# Designing an antibody Fv against a LytTR family transcriptional regulator

Target, a LytTR family transcriptional regulator from Filimonas effusa: MSCFIFNRNKLIRIPMKDIVLIKAAGPFTNIYTVNGEKYPTNLTLKEFEEILGDKEFCRVHRSSIIALPRIQSIEARVVDLGDRQVAVSRTYYPLLLSKIDKFFKVKTKKKKK

Starting Fv, with heavy chain (HC) and light chain (LC) each numbered sequentially: VH: QVQLQESGPGLVAPSQSLSITCTVSGFSLSDYYMNWVRQPPGKGLEWLGMISKGGSTTYNSALKSRLSISKDNSKSQVFLKMNSLHTDDTARYYCARKERGLSLYWGQGTTLTVSS VL: DIVLTQSPASLSASVGETVTITCRASGNIDDVLAWYQQKQGKSPQLLVYYADNLEDGVPSRFSGSGSGTQYSLKINSLQPDDFGSYYCQHYEDNTGTFGGGTKLEIK

Backbone model:
């Protein structure tokens, strides 16, 4: 499946499988792809969430949405996407964990305080 | 044992170029992100840039026109180059290994003085 | 675009006192904030990550707190070894913005 963005008077095709990260940058939001390309857009992260859905993408910070298939590792709530690391906010971390398939049991003890 | 050691020219004239080498041991550069940070005398830390495990770079936007970071995984070396030096570039320069997005292992740093 | 403002810029305190250093972000950073200690003549060392998680090996007299745009580092019962400079850092992505630092001098 592909998305199109408008850039410099033309529509540019971006395959959804190539998207790694979507990051807010002041007045606009950038799409980062596997080839290291950056595509600025005038959409908000909220609008991206609505378009992309939540099967292959997950909001992880107020400024960031990541592609779940691109996760290489998670350590101490930091996601490694290959060429960049993205810290997951405390608020979004439970959502991220709920969206990954696990071959282990998750401890459910509540922290005091 | 993780070790990082910066080495550089010590003293450079204004308008010339800087080259600093960070030599690492105890890990592979292909597995870790690396930061460069500097500290002018008596002042705070300033992040300069990073190089990812795959070799892509991100720079401090205020300095990016003058900075270049590269590495040689086989030699266990990371390189910082800076052009068009000013006296304001006088600082201690550090490399650091990133873990969890954080700079956890730091070298001792090497001092660069930019003076006529 | 996030700017971190630390206060105070410098602080003198006696051994045994409790001090608090603050870091204010120009926008909400969602607790993605670290604290580093730099002793005189040494490289920086991580103290706290994610605002309130103590790095292994850091004495429990250090603690971090805060959310949104306001963060603090508290040092209970100051020891002579605690003097030096303290830096906050926002570390959400490949960049790593530092605050301006707080110099702690022991009387």
């Amino acid at each position: 499946m592909s998305c199109f963005i408008f850039n410099r008077n033309k529509l540019i095709r971006i395959p959804m499988k190539d998207i790694v990260l979507i990051k807010a940058a002041g007045p606009f939001t950038n799409i980062y792809t596997v080839n290291g390309e950056k595509y600025p857009t005038n959409l908000t992260l909220k609008e991206f969430e609505e378009i992309l859905g939540d099967k292959e993408f997950c909001r992880v910070h107020r400024s960031s949405i990541i592609a779940l298939p691109r996760i290489q590792s998670i350590e101490a709530r930091v996601v490694d996407l290959g060429d960049r690391q993205v810290a997951v906010s405390r608020t979004y971390y439970p959502l991220l964990l709920s969206k990954i398939d696990k071959f282990f049991k998750v401890k459910t003890k509540k922290k005091k305080k | 044992q993780v070790q990082l050691q910066e080495s550089g020219p010590g003293l450079v004239a204004p308008s010339q170029s800087l080259s600093i080498t960070c030599t690492v041991s105890g890990f592979s550069l292909s597995d870790y992100y690396m930061n460069w940070v500097r500290q002018p005398p008596g002042k705070g830390l300033e992040w300069l840039g990073m190089i990812s495990k795959g070799g892509s770079t991100t720079y401090n936007s205020a300095l990016k026109s003058r900075l270049s970071i590269s590495k040689d995984n086989s030699k266990s070396q990371v390189f910082l180059k800076m052009n068009s030096l000013h006296t304001d570039d006088t600082a201690r320069y550090y490399c650091a290994r990133k873990e969890r997005g954080l700079s956890l292992y730091w070298g001792q740093g090497t001092t660069l003085t930019v003076s006529s | 675009d996030i700017v971190l403002t630390q206060s105070p810029a410098s602080l003198s305190a006696s051994v045994g006192e409790t001090v608090t250093i603050t870091c204010r972000a120009s926008g909400n950073i969602d607790d993605v904030l670290a604290w580093y200690q730099q002793k005189q003549g040494k490289s920086p060392q991580l103290l706290v990550y994610y605002a309130d998680n103590l790095e292994d090996g850091v004495p429990s007299r250090f603690s971090g707190s805060g959310s949104g745009t306001q963060y603090s580092l508290k040092i209970n019962s100051l020891q002579p070894d605690d003097f030096g400079s303290y830096y906050c850092q926002h570390y959400e992505d490949n960049t790593g913005t530092f605050g301006g630092g707080t110099k702690l001098e022991i009387k």

All structures and binding effects here are computed estimates, still to be confirmed by experiment.

## Mutant 1

Problem: Characterise the predicted effect of LC D31S, Y91F and N94Q on binding.

Solution: Unfavourable: predicted binding suffers, so the starting design remains the parent. LC S31 loses the salt bridge to target R90. LC Q94 keeps a hydrogen bond to the backbone of target Q85 but loses that to D83, while LC F91, like the tyrosine, only grazes the target. No single mutation can be blamed.

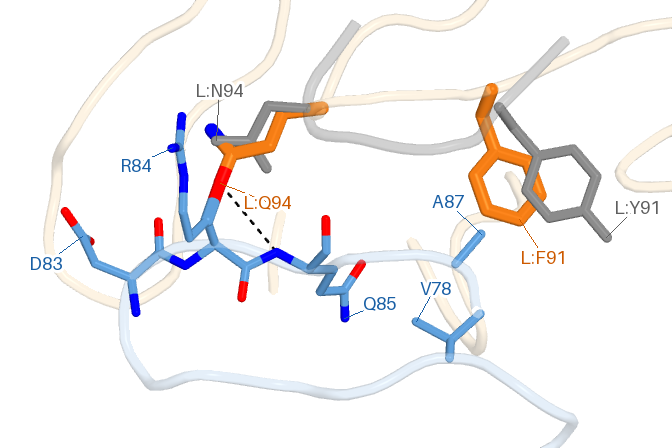
LC N94Q and Y91F with target V78, D83, R84, Q85 and A87; old side chains are gray, new ones orange and target residues blue. These views use one predicted model apiece and draw its polar contacts as dashes; some don't hold up in repeat predictions, and the text doesn't count them.

## Mutant 2

Problem: Are HC Y33F and R100N predicted to impair binding?

Solution: Yes, modelled binding is impaired. The HC Y33 hydroxyl is gone, along with hydrogen bonds to target D80 and the G82 and R84 backbone, though the ring still rests on D83, R84 and Q85. HC N100 still contacts target E75 and A76, but the acidic HC E99 now lies near E75. Lost bonds and charge repulsion may both contribute.

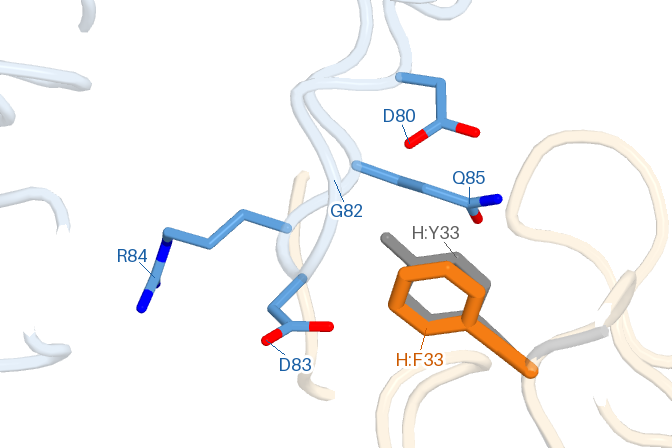
HC Y33F with target D80 and G82 to Q85.

## Mutant 3

Problem: Is the mutant with HC Y33L, HC S56G and LC D31G predicted to improve on the parent?

Solution: No, it is roughly equal, and the parent stays. HC L33 touches only target Q85, HC G56 loses the hydrogen bond to target D83, and LC G31 loses the salt bridge to target R90. New backbone hydrogen bonds, from HC G54 to target D83 and LC D30 to target R90, may compensate.

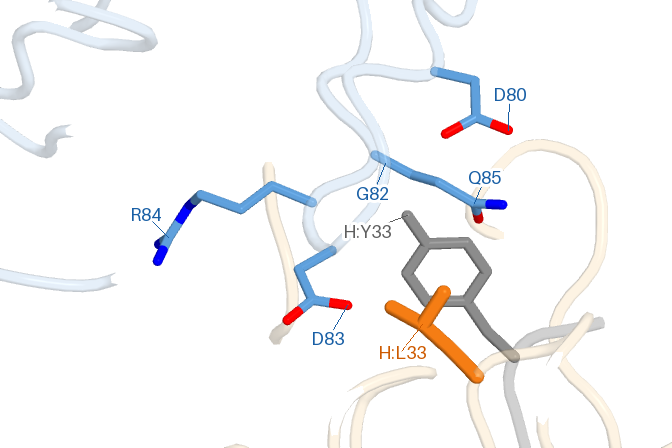
HC Y33L with target D80 and G82 to Q85.

## Mutant 4

Problem: Sort HC Y33H, K98L and G101T, taken together, by predicted binding: stronger, weaker or no change.

Solution: A far weaker binder is predicted, with no reliable placement on the target. In the parent, HC Y33 bonds to the target's D80–R84 turn, while HC K98 and G101 only brush target Q85. There are no trustworthy new contacts to show which mutation matters.

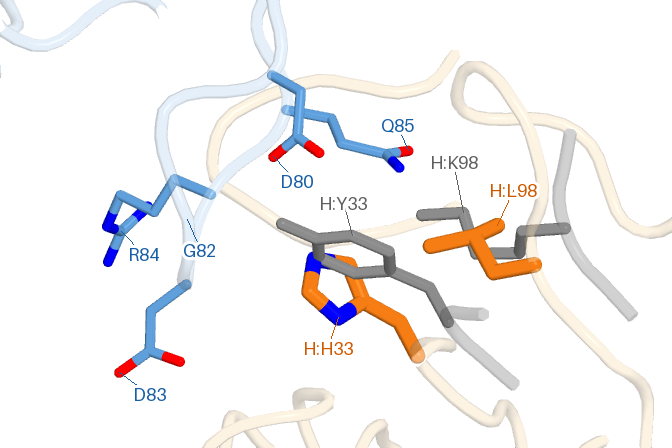
HC Y33H and K98L with target D80 and G82 to Q85.

## Mutant 5

Problem: What is the predicted effect of LC I29N and N94I?

Solution: Neutral: predicted binding is about the same, and neither is kept. LC position 29 stays at the fringe of target H61. LC I94 still lies against target R84 but cannot bond to the D83 and Q85 backbone as asparagine does. A new salt bridge from LC D31 to target R77 may offset the loss.

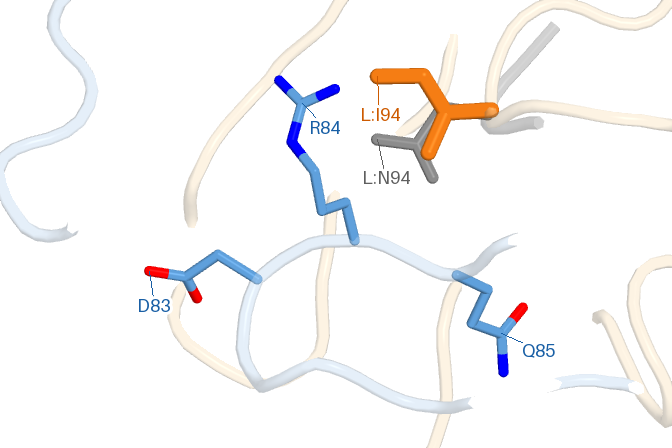
LC N94I with target D83, R84 and Q85.

## Mutant 6

Problem: Does HC G101A impair predicted binding?

Solution: No, it improves predicted binding and enters the parent. The alanine itself only skims target A76 and V78. However, neighbouring HC L102 now packs against target V78 and Q85, and HC K98 hydrogen-bonds to Q85, while some LC contacts fade. Alanine, less flexible than glycine, may steady the loop in a better position.

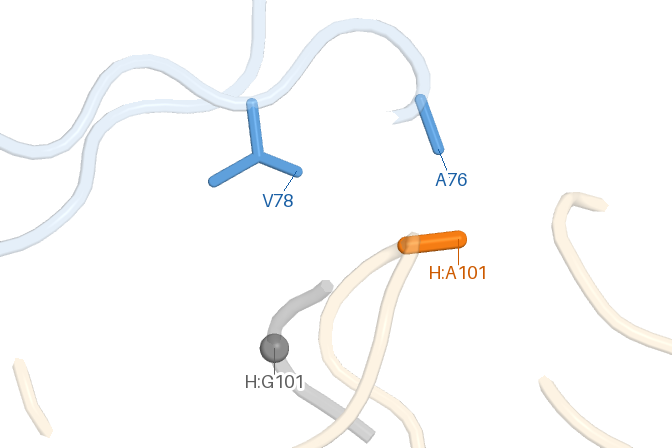
HC G101A with target A76 and V78, the old binder overlaid on the new pose.

## Mutant 7

Problem: Are HC Y32K, G54N and K98R together predicted to improve on the parent?

Solution: Yes, a predicted improvement, and all three carry forward. HC N54 packs against target G82 and hydrogen-bonds to its backbone, which glycine only approached. HC position 32 has no lasting contact either way, and HC R98 loses the bond to target Q85. The asparagine is a plausible source of the gain, but is not tested alone.

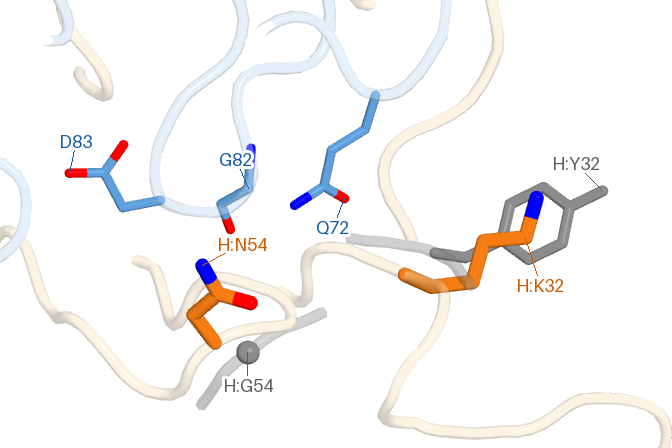
HC G54N and Y32K with target Q72, G82 and D83.

## Mutant 8

Problem: Do HC A101N and LC D30Q give a predicted stronger binder, a weaker one or no change?

Solution: A weaker binder is predicted. LC Q30 keeps the hydrogen bond to target H61 but, being uncharged, loses the salt bridge to R62. HC N101 drifts from target V78. Either change could outweigh a new salt bridge between HC R100 and target E75.

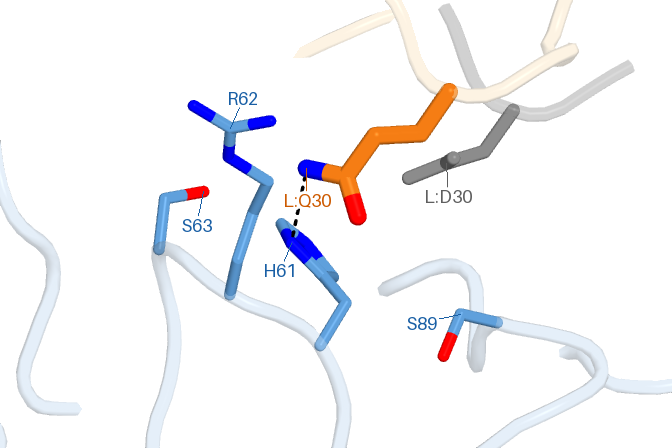
LC D30Q with target H61, R62, S63 and S89.

## Mutant 9

Problem: Characterise the modelled effect of LC Y91R.

Solution: Unfavourable: modelled binding suffers. The tyrosine lightly touches target Q85, whereas arginine finds no steady partner. LC N28 also loses a backbone hydrogen bond to target R62. The ring may support the loop's shape, though its slight direct contact explains little.

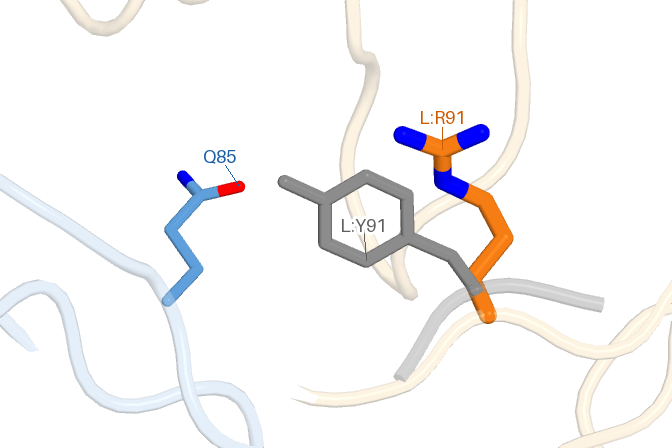
LC Y91R with target Q85.

## Mutant 10

Problem: Are HC S56N and LC I29L expected to impair binding?

Solution: No, predicted binding is left intact, and the parent stays. HC N56 sits closer against target D83 than serine does, and HC S52 regains a hydrogen bond to it. LC L29 loses a faint contact with target R62. The added contacts bring no clear net benefit.

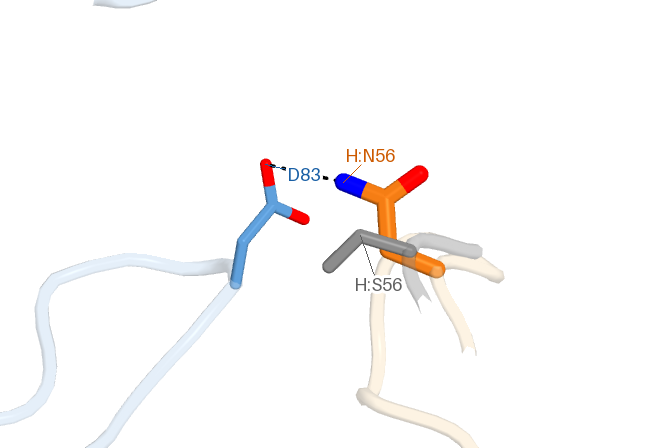
HC S56N with target D83.

## Mutant 11

Problem: Is the mutant with HC N54G, R100S and L102F predicted to improve on the parent?

Solution: No, it is a predicted step backward. HC F102 extends the leucine's packing on target V78 and Q85 to V86 and A87. But HC G54 gives up the bond to the target G82 backbone, and HC S100 offers no positive charge beside target E75. Broader packing does not guarantee a better design.

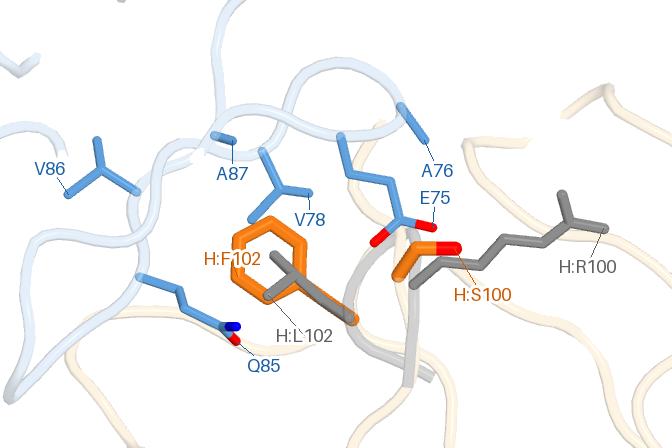
HC L102F and R100S with target E75, A76, V78, Q85, V86 and A87.

## Mutant 12

Problem: Sort HC S56A with LC G96V by predicted binding: stronger, weaker or no change.

Solution: A stronger binder is predicted, and both join the parent. HC A56 packs against target D83, which serine only grazes, and HC S52 bonds to D83 again. LC position 96 has no steady target contact before or after, yet LC Y91 gains a hydrogen bond to the target Q85 backbone. Since mutant 10 makes similar D83 contacts without benefit, valine may help by shaping its loop.

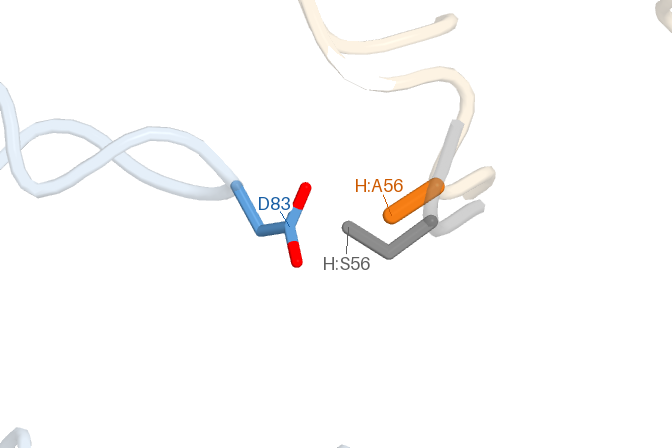
HC S56A with target D83.

## Mutant 13

Problem: What is the predicted effect of HC Y33K and LC N94G?

Solution: Strongly unfavourable: predicted binding suffers greatly, and no dependable pose emerges. Both original residues grip the target around D83 and R84. Lysine lacks the flat ring and glycine has no side chain, so removing both grips may be too much.

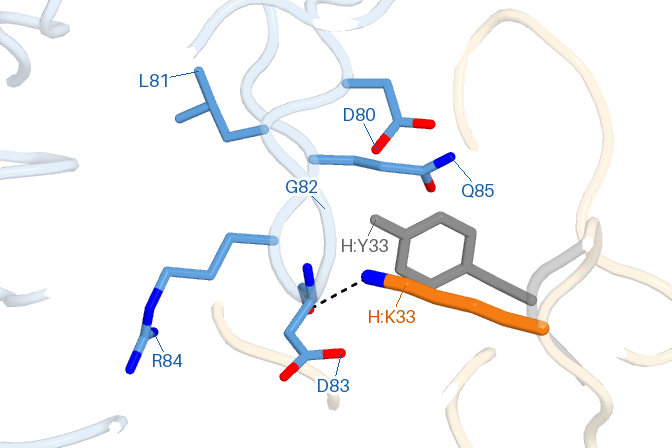
HC Y33K with target D80 to Q85.

## Mutant 14

Problem: Do HC Y33S, HC S52Q and LC N94T impair predicted binding?

Solution: Yes, severely, and the modelled pose is again uncertain. All three original residues contact target D83. Serine probably cannot match the tyrosine's reach and glutamine may crowd the turn, but their effects cannot be separated from the threonine's.

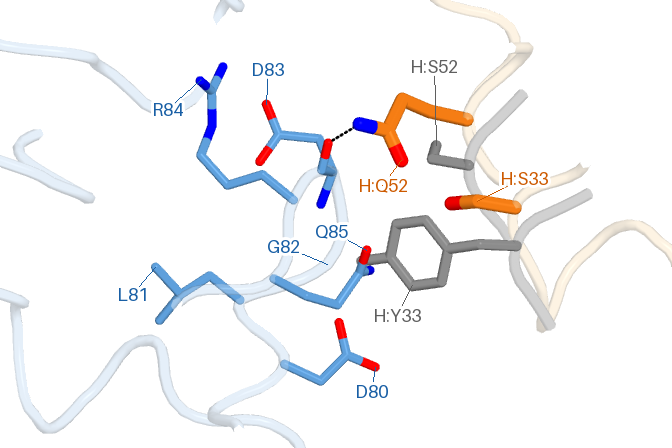
HC Y33S and S52Q with target D80 to Q85.

## Mutant 15

Problem: Is HC S52D predicted to improve on the parent?

Solution: No, it is a predicted step backward. Serine hydrogen-bonds to target D83, whereas aspartate puts a like charge against it and loses that bond. HC N54 also loses its bond to target G82, and HC A56 its packing on D83, suggesting that repulsion displaces the loop.

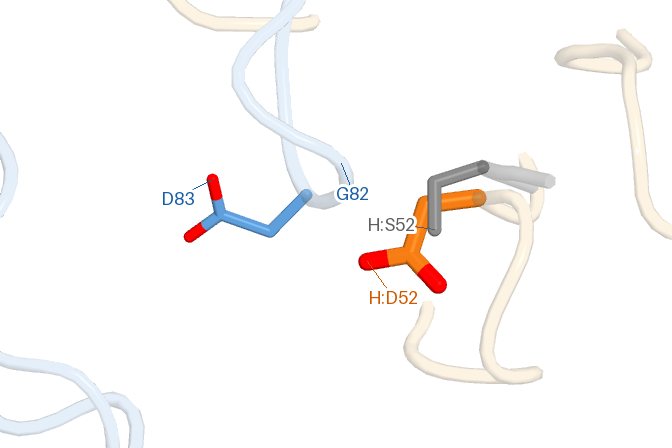
HC S52D with target G82 and D83.

## The best design and what the target wants

Mutant 12 is the best design, predicted to bind far better than the start. It carries HC Y32K, G54N, S56A, K98R and G101A, plus LC G96V.

Final sequence: VH: QVQLQESGPGLVAPSQSLSITCTVSGFSLSDKYMNWVRQPPGKGLEWLGMISKNGATTYNSALKSRLSISKDNSKSQVFLKMNSLHTDDTARYYCARRERALSLYWGQGTTLTVSS VL: DIVLTQSPASLSASVGETVTITCRASGNIDDVLAWYQQKQGKSPQLLVYYADNLEDGVPSRFSGSGSGTQYSLKINSLQPDDFGSYYCQHYEDNTVTFGGGTKLEIK

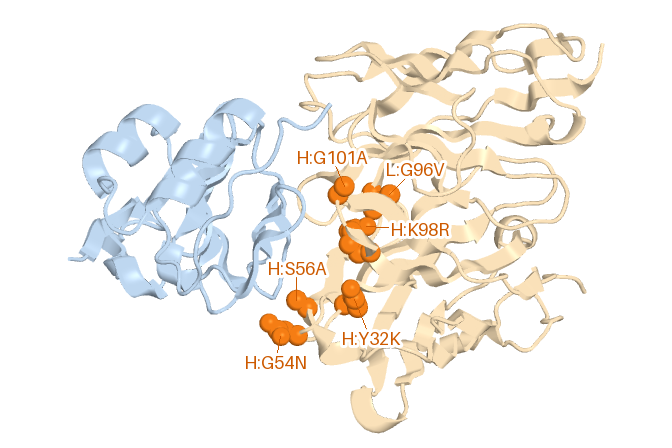
The final complex, with the target pale blue, the binder pale orange and side chains that differ from the start as orange spheres.

The predictions favor a close fit around the target's D80–Q85 stretch: tyrosine at HC 33, serine at HC 52, asparagine at HC 54 and alanine at HC 56, with HC K53 pairing with target D80. Alanine at HC 101 appears to help HC L102 cover target V78 and Q85, and LC Y91 and N94 bond to the target backbone. Acidic LC D30, D31, D52, E92 and D93 complement the target's basic R62, R90, K23 and R84, although mutant 3 tolerates losing LC D31.

The predictions disfavor aspartate at HC 52 and arginine at LC 91. Replacing HC Y33 is risky: only the leucine mutant holds level, and those with histidine, lysine or serine fare far worse, though each carries other mutations too.